# Editing an antibody against a bacterial DUF2493 protein

The starting design is an antibody Fv that sits across a helix of a bacterial DUF2493 domain-containing protein and the loop and strand that follow it. All structures and binding effects described here are computed, and none has been measured.

Target sequence: MPARVIVAGSRSFNDGAHLAWSLDRLLARLDQETIILSGGARGADTLGERYAVDRGLSLMREPADWDRYGRAAGMIRNQHMSFLASHLVAFWDGTSPGTRAMIEIARNDRLQVRVVPT

Starting design: VH: EVQLVESGPALVKPTQTLTLTCSFSGFSSHTGIRMISWIRQPPGKALEWLALIDAGINKQYITYSSSLKTRLTISKDTSKSQVVLTMTNMDPVDTATYYCARIVRIVSDGTYFNALWGRGTLVTVSS VL: QPVLTQPPSASGTPGQRVTISCSGSSSYIGRHAVSWYQQVPGTAPKLLIYGNDYRPSGVPDRFSGSKSATSASLAISGLQSEDEADYYCAASDDSNPNPQVFGGGTKLTVL

Predicted complex (target, then binder):
Amino acid sequence: MPARVIVAGSRSFNDGAHLAWSLDRLLARLDQETIILSGGARGADTLGERYAVDRGLSLMREPADWDRYGRAAGMIRNQHMSFLASHLVAFWDGTSPGTRAMIEIARNDRLQVRVVPT
Amino acid sequence: EVQLVESGPALVKPTQTLTLTCSFSGFSSHTGIRMISWIRQPPGKALEWLALIDAGINKQYITYSSSLKTRLTISKDTSKSQVVLTMTNMDPVDTATYYCARIVRIVSDGTYFNALWGRGTLVTVSS
Amino acid sequence: QPVLTQPPSASGTPGQRVTISCSGSSSYIGRHAVSWYQQVPGTAPKLLIYGNDYRPSGVPDRFSGSKSATSASLAISGLQSEDEADYYCAASDDSNPNPQVFGGGTKLTVL
């Protein structure tokens, strides 16, 4: 069973080198085939996709359906990603409420959670 | 650094079988070498997709160009970090630069794209 | 048989915006993500756009992609002389097995 790793964080996060270093360390410990899950947002989500492309990992994209769910779309998408995933790596400044919510969803679903301070 | 390098003969006579090897390095065990495509480009002409192998942990999935499928065989050498393409009954129209490329899969829509390309190897088919 | 069709050539002047189209049936373009490749003469192709509109590391944001049910487009804004290259679209075939197909390529000239 491949590991399914959500990469999340703020839309303003732009440190691709830090993200790559953190994910390299995590994936080395997993010793599994890995799929990167992306919510499709700017920032950490985009950098996570770029990491997957650079490393040749499979992608799973779960964009929010704003047309169907309106303001709830982001939360619904995050809950769905947590249902599909085994791990969360969150790049979090300690204040972003969207990232806090993603972390809480993943912990409630008992994912392996790594919070990387930014 | 991940690298792909094509190797094989520069010159092949008509009717002979071409064997090309795609060697890859710089991969870790968890990223693996799963998905490789072969593409060719005759001089001055467009890219033409030839074949794809998805050699996952449990099962291989192989696809060939429909127009060339009777002439192509692709396999992965699990012991050598190599993918091998053979193409039988070569003809002068098969003169081209042959590329291997690393594929990334988008699982949610079932598509693939060629994320990293080798530098290519020119194969000339001539009497 | 369905093919991805691109204009054989395109041109623009430095600083302008150029759009290159890629047309196909809805079973190709409409169902599958499109990728774009840049090939500078004498070199191997490199990935420019994946997943219709995503840029990998190292591709400037002046390159963008879009897609509709039967067409995809690559746009290059702020055109520069080094953008002179061949551009190819690609998509997965919806048949089983899902082989890839390339467009015929577009030669972009920067005037």

Residues are numbered sequentially along each chain, not by an antibody convention. In CDR-H3, heavy R105 and V107 pair backbone to backbone with target strand residue L59, while heavy S108 hydrogen-bonds to the backbone of target R61. Heavy F113 and light Y50 rest against target V53 on the helix, and light Y50 and S57 hydrogen-bond to target E49 and D54, respectively. Heavy R34 forms a salt bridge with target E33.

Each mutant is built from, and compared with, the current lead, initially this design.

## Heavy S29→E, heavy R34→I and light P56→H

What happens when heavy S29→E and R34→I in CDR-H1 join light P56→H in CDR-L2?

Prediction: The combination is expected to reduce affinity greatly and is dropped. Isoleucine cannot make heavy R34's salt bridge to target E33. Heavy S29 has no lasting contact, and light P56 only grazes target R50 and V53. The lost charge pair is a plausible cause, but the mutant cannot be placed reliably and no edit is isolated.

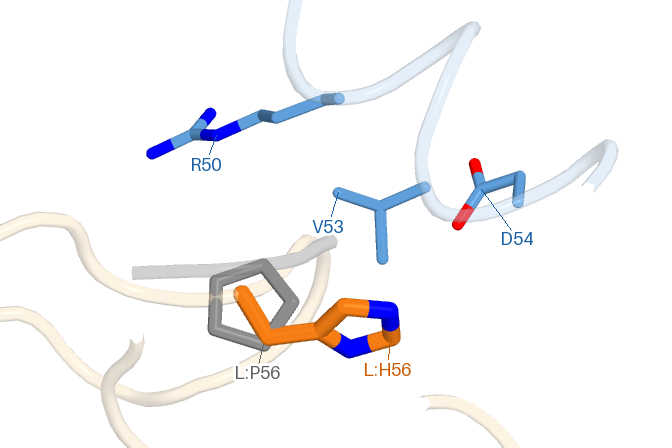
Light P56→H is overlaid on the earlier pose near target R50, V53 and D54, with the old side chain gray, the new one orange and the target blue. Dashes in these pictures mark polar contacts in a single prediction; some don't hold up in repeat predictions, and the text doesn't count them.

## Light Y50→V

How does the framework edit light Y50→V affect binding?

Prediction: A large loss of affinity is expected, so tyrosine stays. It both hydrogen-bonds to target E49 and lies against target V53. Valine has no hydroxyl and much less reach, which probably explains why no dependable binding pose emerges.

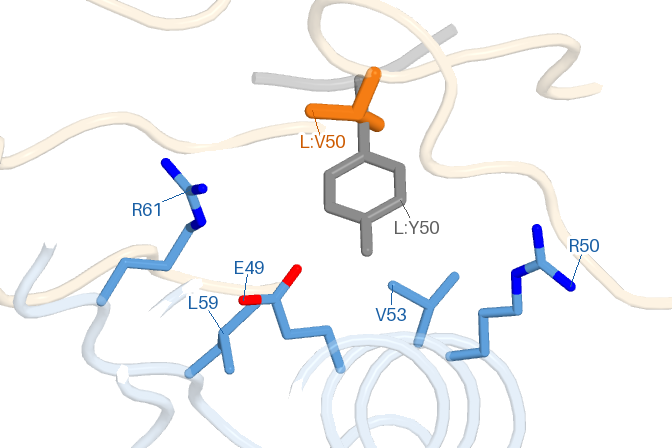
Light Y50→V is shown with target E49, R50 and V53.

## Heavy S29→K, I33→Y and R105→H

What comes of pairing heavy S29→K and I33→Y in CDR-H1 with heavy R105→H in CDR-H3?

Prediction: These edits are expected to enhance affinity, and all three enter the current lead. Neither heavy S29 nor I33 engages the target consistently, whereas the new lysine forms a salt bridge with target D31 and the tyrosine brushes target E33. Heavy H105 keeps the backbone bond to target L59. The added charge pair may help, though this mutant alone cannot apportion credit.

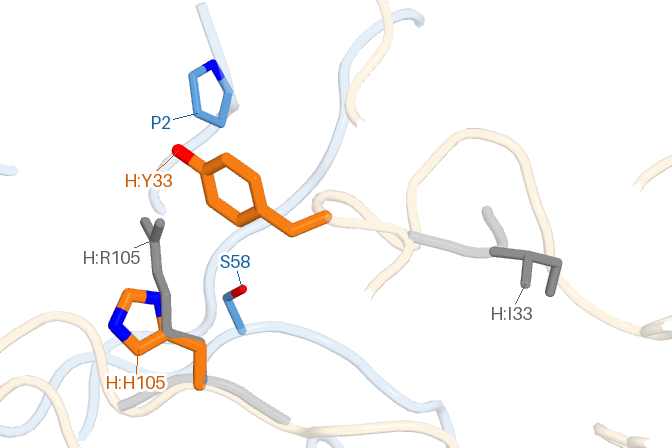
Heavy R105→H and I33→Y appear with target P2 and S58.

## Heavy H105→R

What does the reversal heavy H105→R do on its own?

Prediction: Restoring arginine is expected to reduce affinity, so histidine is kept and probably contributed to the preceding gain. Both residues make the same backbone bond to target L59, leaving the difference unexplained by contacts. Arginine's length or persistent positive charge may suit this spot less well.

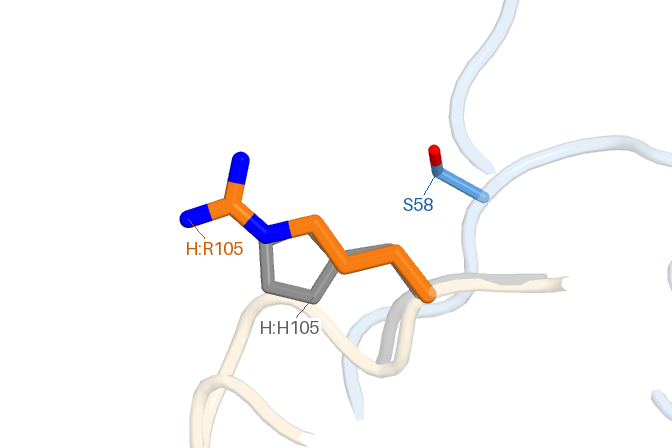
Heavy H105→R is shown beside target S58.

## Heavy H30→I, Y33→L and V104→I

How does the design fare with the aliphatic edits heavy H30→I, Y33→L and V104→I?

Prediction: Expected affinity drops sharply, and the edits are discarded. In the current lead, heavy H30 leans on target L27, heavy Y33 skims target E33, and heavy V104 meets target G56. Losing two rings in CDR-H1 or adding bulk near the glycine could spoil the fit, but without a trustworthy pose the cause remains open.

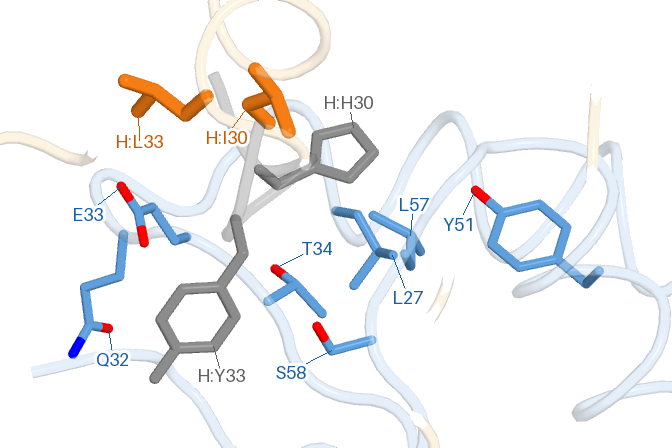
Heavy H30→I and Y33→L are overlaid on the earlier pose near target L27, E33 and L57.

## Heavy Y33→F, heavy F113→W and light Y54→K

What follows from combining heavy Y33→F and F113→W with light Y54→K?

Prediction: The set is expected to reduce affinity severely and is not kept. Heavy Y33 is peripheral, but heavy F113 contacts target V53 and light Y54 lies along target R61. Tryptophan might crowd the valine, and lysine might repel the arginine. Neither idea can be checked, because the mutant's placement is uncertain.

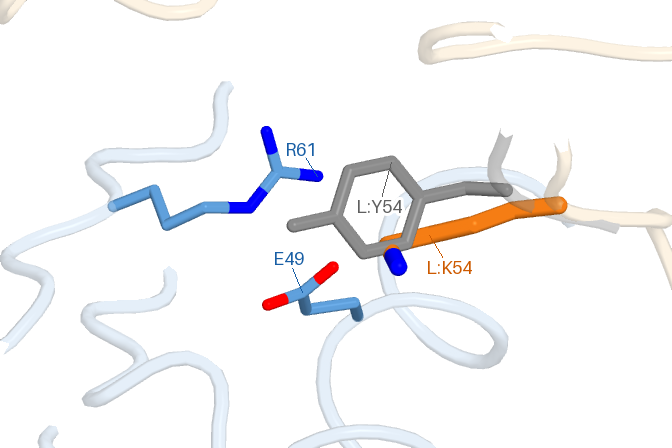
Light Y54→K is shown with target E49 and R61.

## Heavy F113→V

What is the effect of heavy F113→V alone?

Prediction: Much weaker binding is expected, and phenylalanine remains. Its ring covers target V53 in the current lead, while the valine mutant yields no reliable pose. Hydrophobic character alone seems insufficient: the side chain probably needs enough size to reach the helix and support CDR-H3.

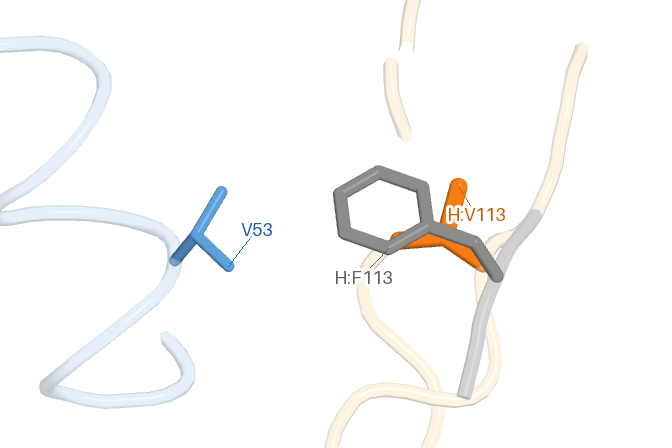
Heavy F113→V is shown opposite target V53.

## Light Y54→M

How does binding respond to light Y54→M in CDR-L2?

Prediction: Methionine is expected to enhance affinity and joins the current lead. Like tyrosine, it rests against target R61, so the gain involves no new partner. A flexible, uncharged side chain may fit the hydrocarbon stretch of that arginine better than a rigid ring does.

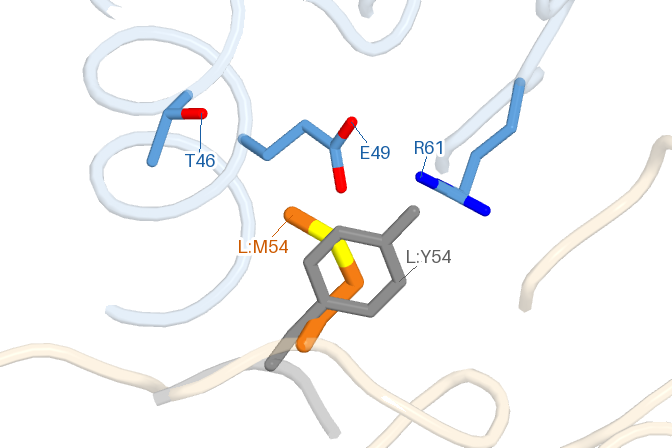
Light Y54→M appears with target T46, E49 and R61.

## Heavy I57→W, R102→M and H105→M

What happens with heavy I57→W in CDR-H2 plus heavy R102→M and H105→M in CDR-H3?

Prediction: Affinity is expected to stay about level, and the current lead stands. Heavy W57 loses isoleucine's faint touch on target E33. Heavy M102 still meets target G56 but gives up arginine's hydrogen bond to the target D54 backbone, while heavy M105 retains the pairing with target L59. The lost bond seems dispensable here, although opposing effects could cancel.

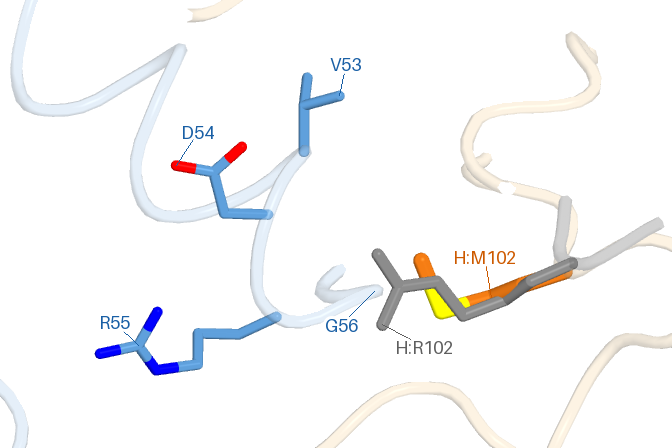
Heavy R102→M is shown with target D54, R55 and G56.

## Light S57→P

What does light S57→P do in CDR-L2?

Prediction: Proline is expected to reduce affinity markedly, so serine stays. Light S57 hydrogen-bonds to target D54, and proline has neither a hydroxyl nor a backbone NH to offer. It may also distort the loop. Either effect could explain why the mutant finds no convincing pose.

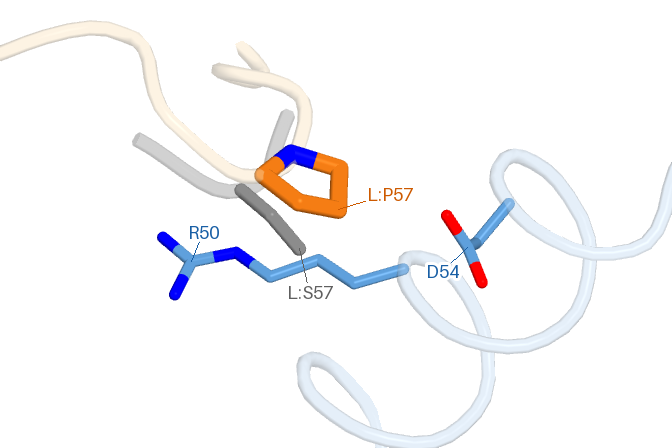
Light S57→P is shown near target R50 and D54.

## Heavy I106→L

Does the CDR-H3 edit heavy I106→L alter binding?

Prediction: Little change in affinity is expected, and isoleucine is retained. Leucine preserves the contact with target R61 and also reaches target L59. Elsewhere, heavy K29 and H30 gain hydrogen bonds to the backbones of target A28 and Q32, respectively. Additional contacts need not mean a better design.

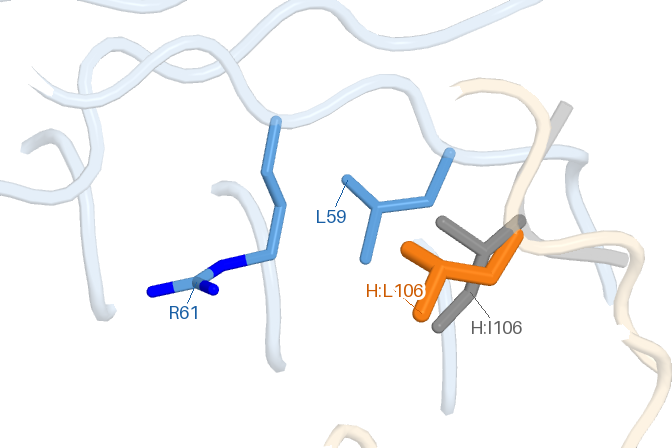
Heavy I106→L appears with target L59 and R61.

## Heavy I57→L, R102→K and V104→S

How do heavy I57→L, R102→K and V104→S perform together?

Prediction: Together they are expected to reduce affinity, and none is adopted. Heavy L57 loses the marginal contact with target E33. Heavy K102 bonds to the backbone of target G56, replacing arginine's bond to target D54. Heavy S104 only grazes target G56 and L57, where valine sat against the glycine. Looser packing on this loop may outweigh a new contact between heavy V2 and target R55, but the edits cannot be separated.

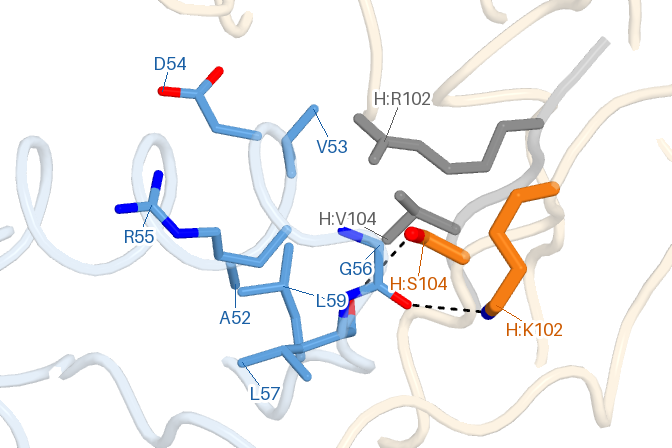
Heavy V104→S and R102→K are shown with target D54, G56 and L57.

## Heavy I106→M, light M54→E and light S57→K

What results from heavy I106→M alongside light M54→E and S57→K?

Prediction: A steep fall in affinity is expected, and the current lead is unchanged. Heavy I106 and light M54 both contact target R61, and light S57 bonds to target D54. The new charges look complementary to those partners, yet no credible pose forms. Glutamate might be repelled by nearby target E49, or lysine might be too long for serine's place.

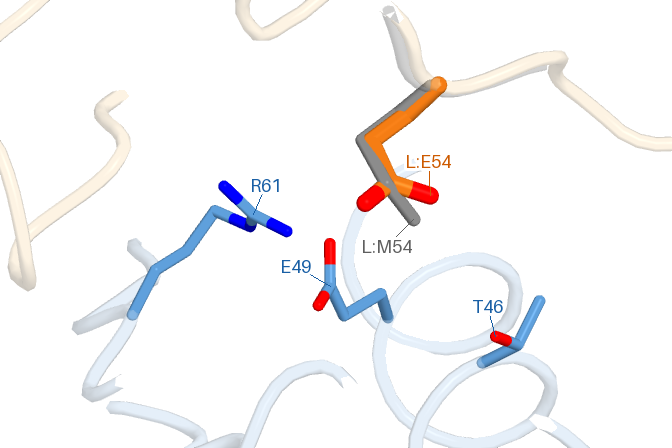
Light M54→E is overlaid on the earlier pose near target T46, E49 and R61.

## Heavy I103→S

What difference does heavy I103→S make in CDR-H3?

Prediction: This edit is expected to enhance affinity and is carried forward. Neither side chain has a persistent contact with the target. Elsewhere, the heavy I57 backbone gains a hydrogen bond to target E33, while heavy V104 loses its contact with target G56. The benefit is probably indirect, perhaps because a smaller, polar residue lets the loops settle differently.

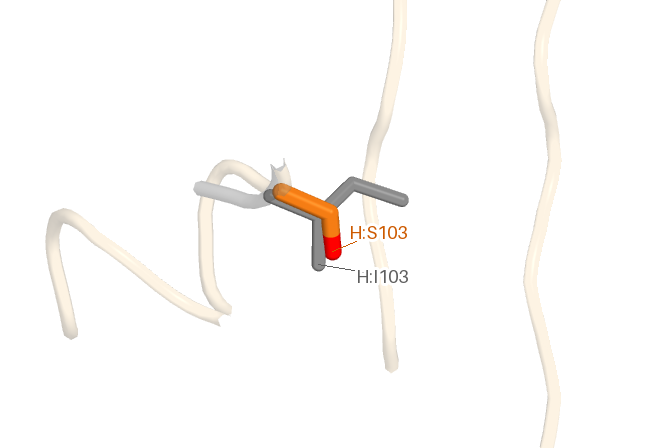
Heavy I103→S is shown with no target residue close enough to draw.

## Heavy G32→E

What is the effect of heavy G32→E in CDR-H1?

Prediction: Expected affinity is essentially unchanged, so glycine stays. Its backbone hydrogen bond with target R55 gives way to glutamate lying against that residue, with no salt bridge despite the opposite charges. The exchange appears roughly even.

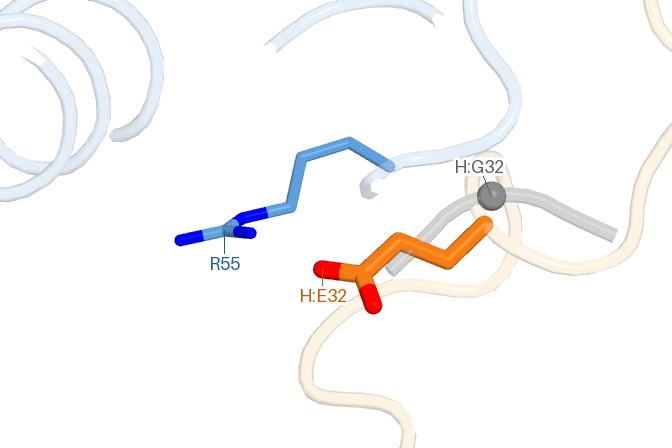
Heavy G32→E is shown beside target R55.

## The final design and what this target wants

The best design carries heavy S29→K, I33→Y, I103→S and R105→H with light Y54→M. It has a confidently modelled interface and is predicted to bind far more strongly than the start.

Final design: VH: EVQLVESGPALVKPTQTLTLTCSFSGFSKHTGYRMISWIRQPPGKALEWLALIDAGINKQYITYSSSLKTRLTISKDTSKSQVVLTMTNMDPVDTATYYCARSVHIVSDGTYFNALWGRGTLVTVSS VL: QPVLTQPPSASGTPGQRVTISCSGSSSYIGRHAVSWYQQVPGTAPKLLIYGNDMRPSGVPDRFSGSKSATSASLAISGLQSEDEADYYCAASDDSNPNPQVFGGGTKLTVL

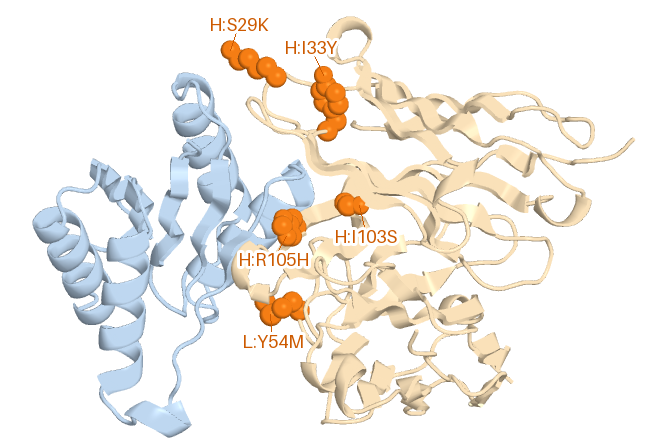
The final complex shows the target in pale blue and the binder in pale orange, with side chains that differ from the start as orange spheres.

On the target helix, the predictions favor phenylalanine at heavy 113 and tyrosine at light 50 against target V53, with that tyrosine bonding to target E49 and light S57 to target D54. They argue against valine in place of either ring and against proline at light 57.

Along the target strand, they favor preserving the backbone pairing of heavy 105 and 107 with target L59, with histidine preferred to arginine at heavy 105. Target R61 suits uncharged neighbors: methionine at light 54 and isoleucine or leucine at heavy 106. Charges at light 54 fare poorly, though they are tested only in combinations.

Away from direct contact, the predictions favor serine over isoleucine at heavy 103. The salt bridge from heavy R34 to target E33 persists and looks worth keeping, whereas the one from heavy K29 to target D31 is absent from the final interface, leaving that lysine's value uncertain.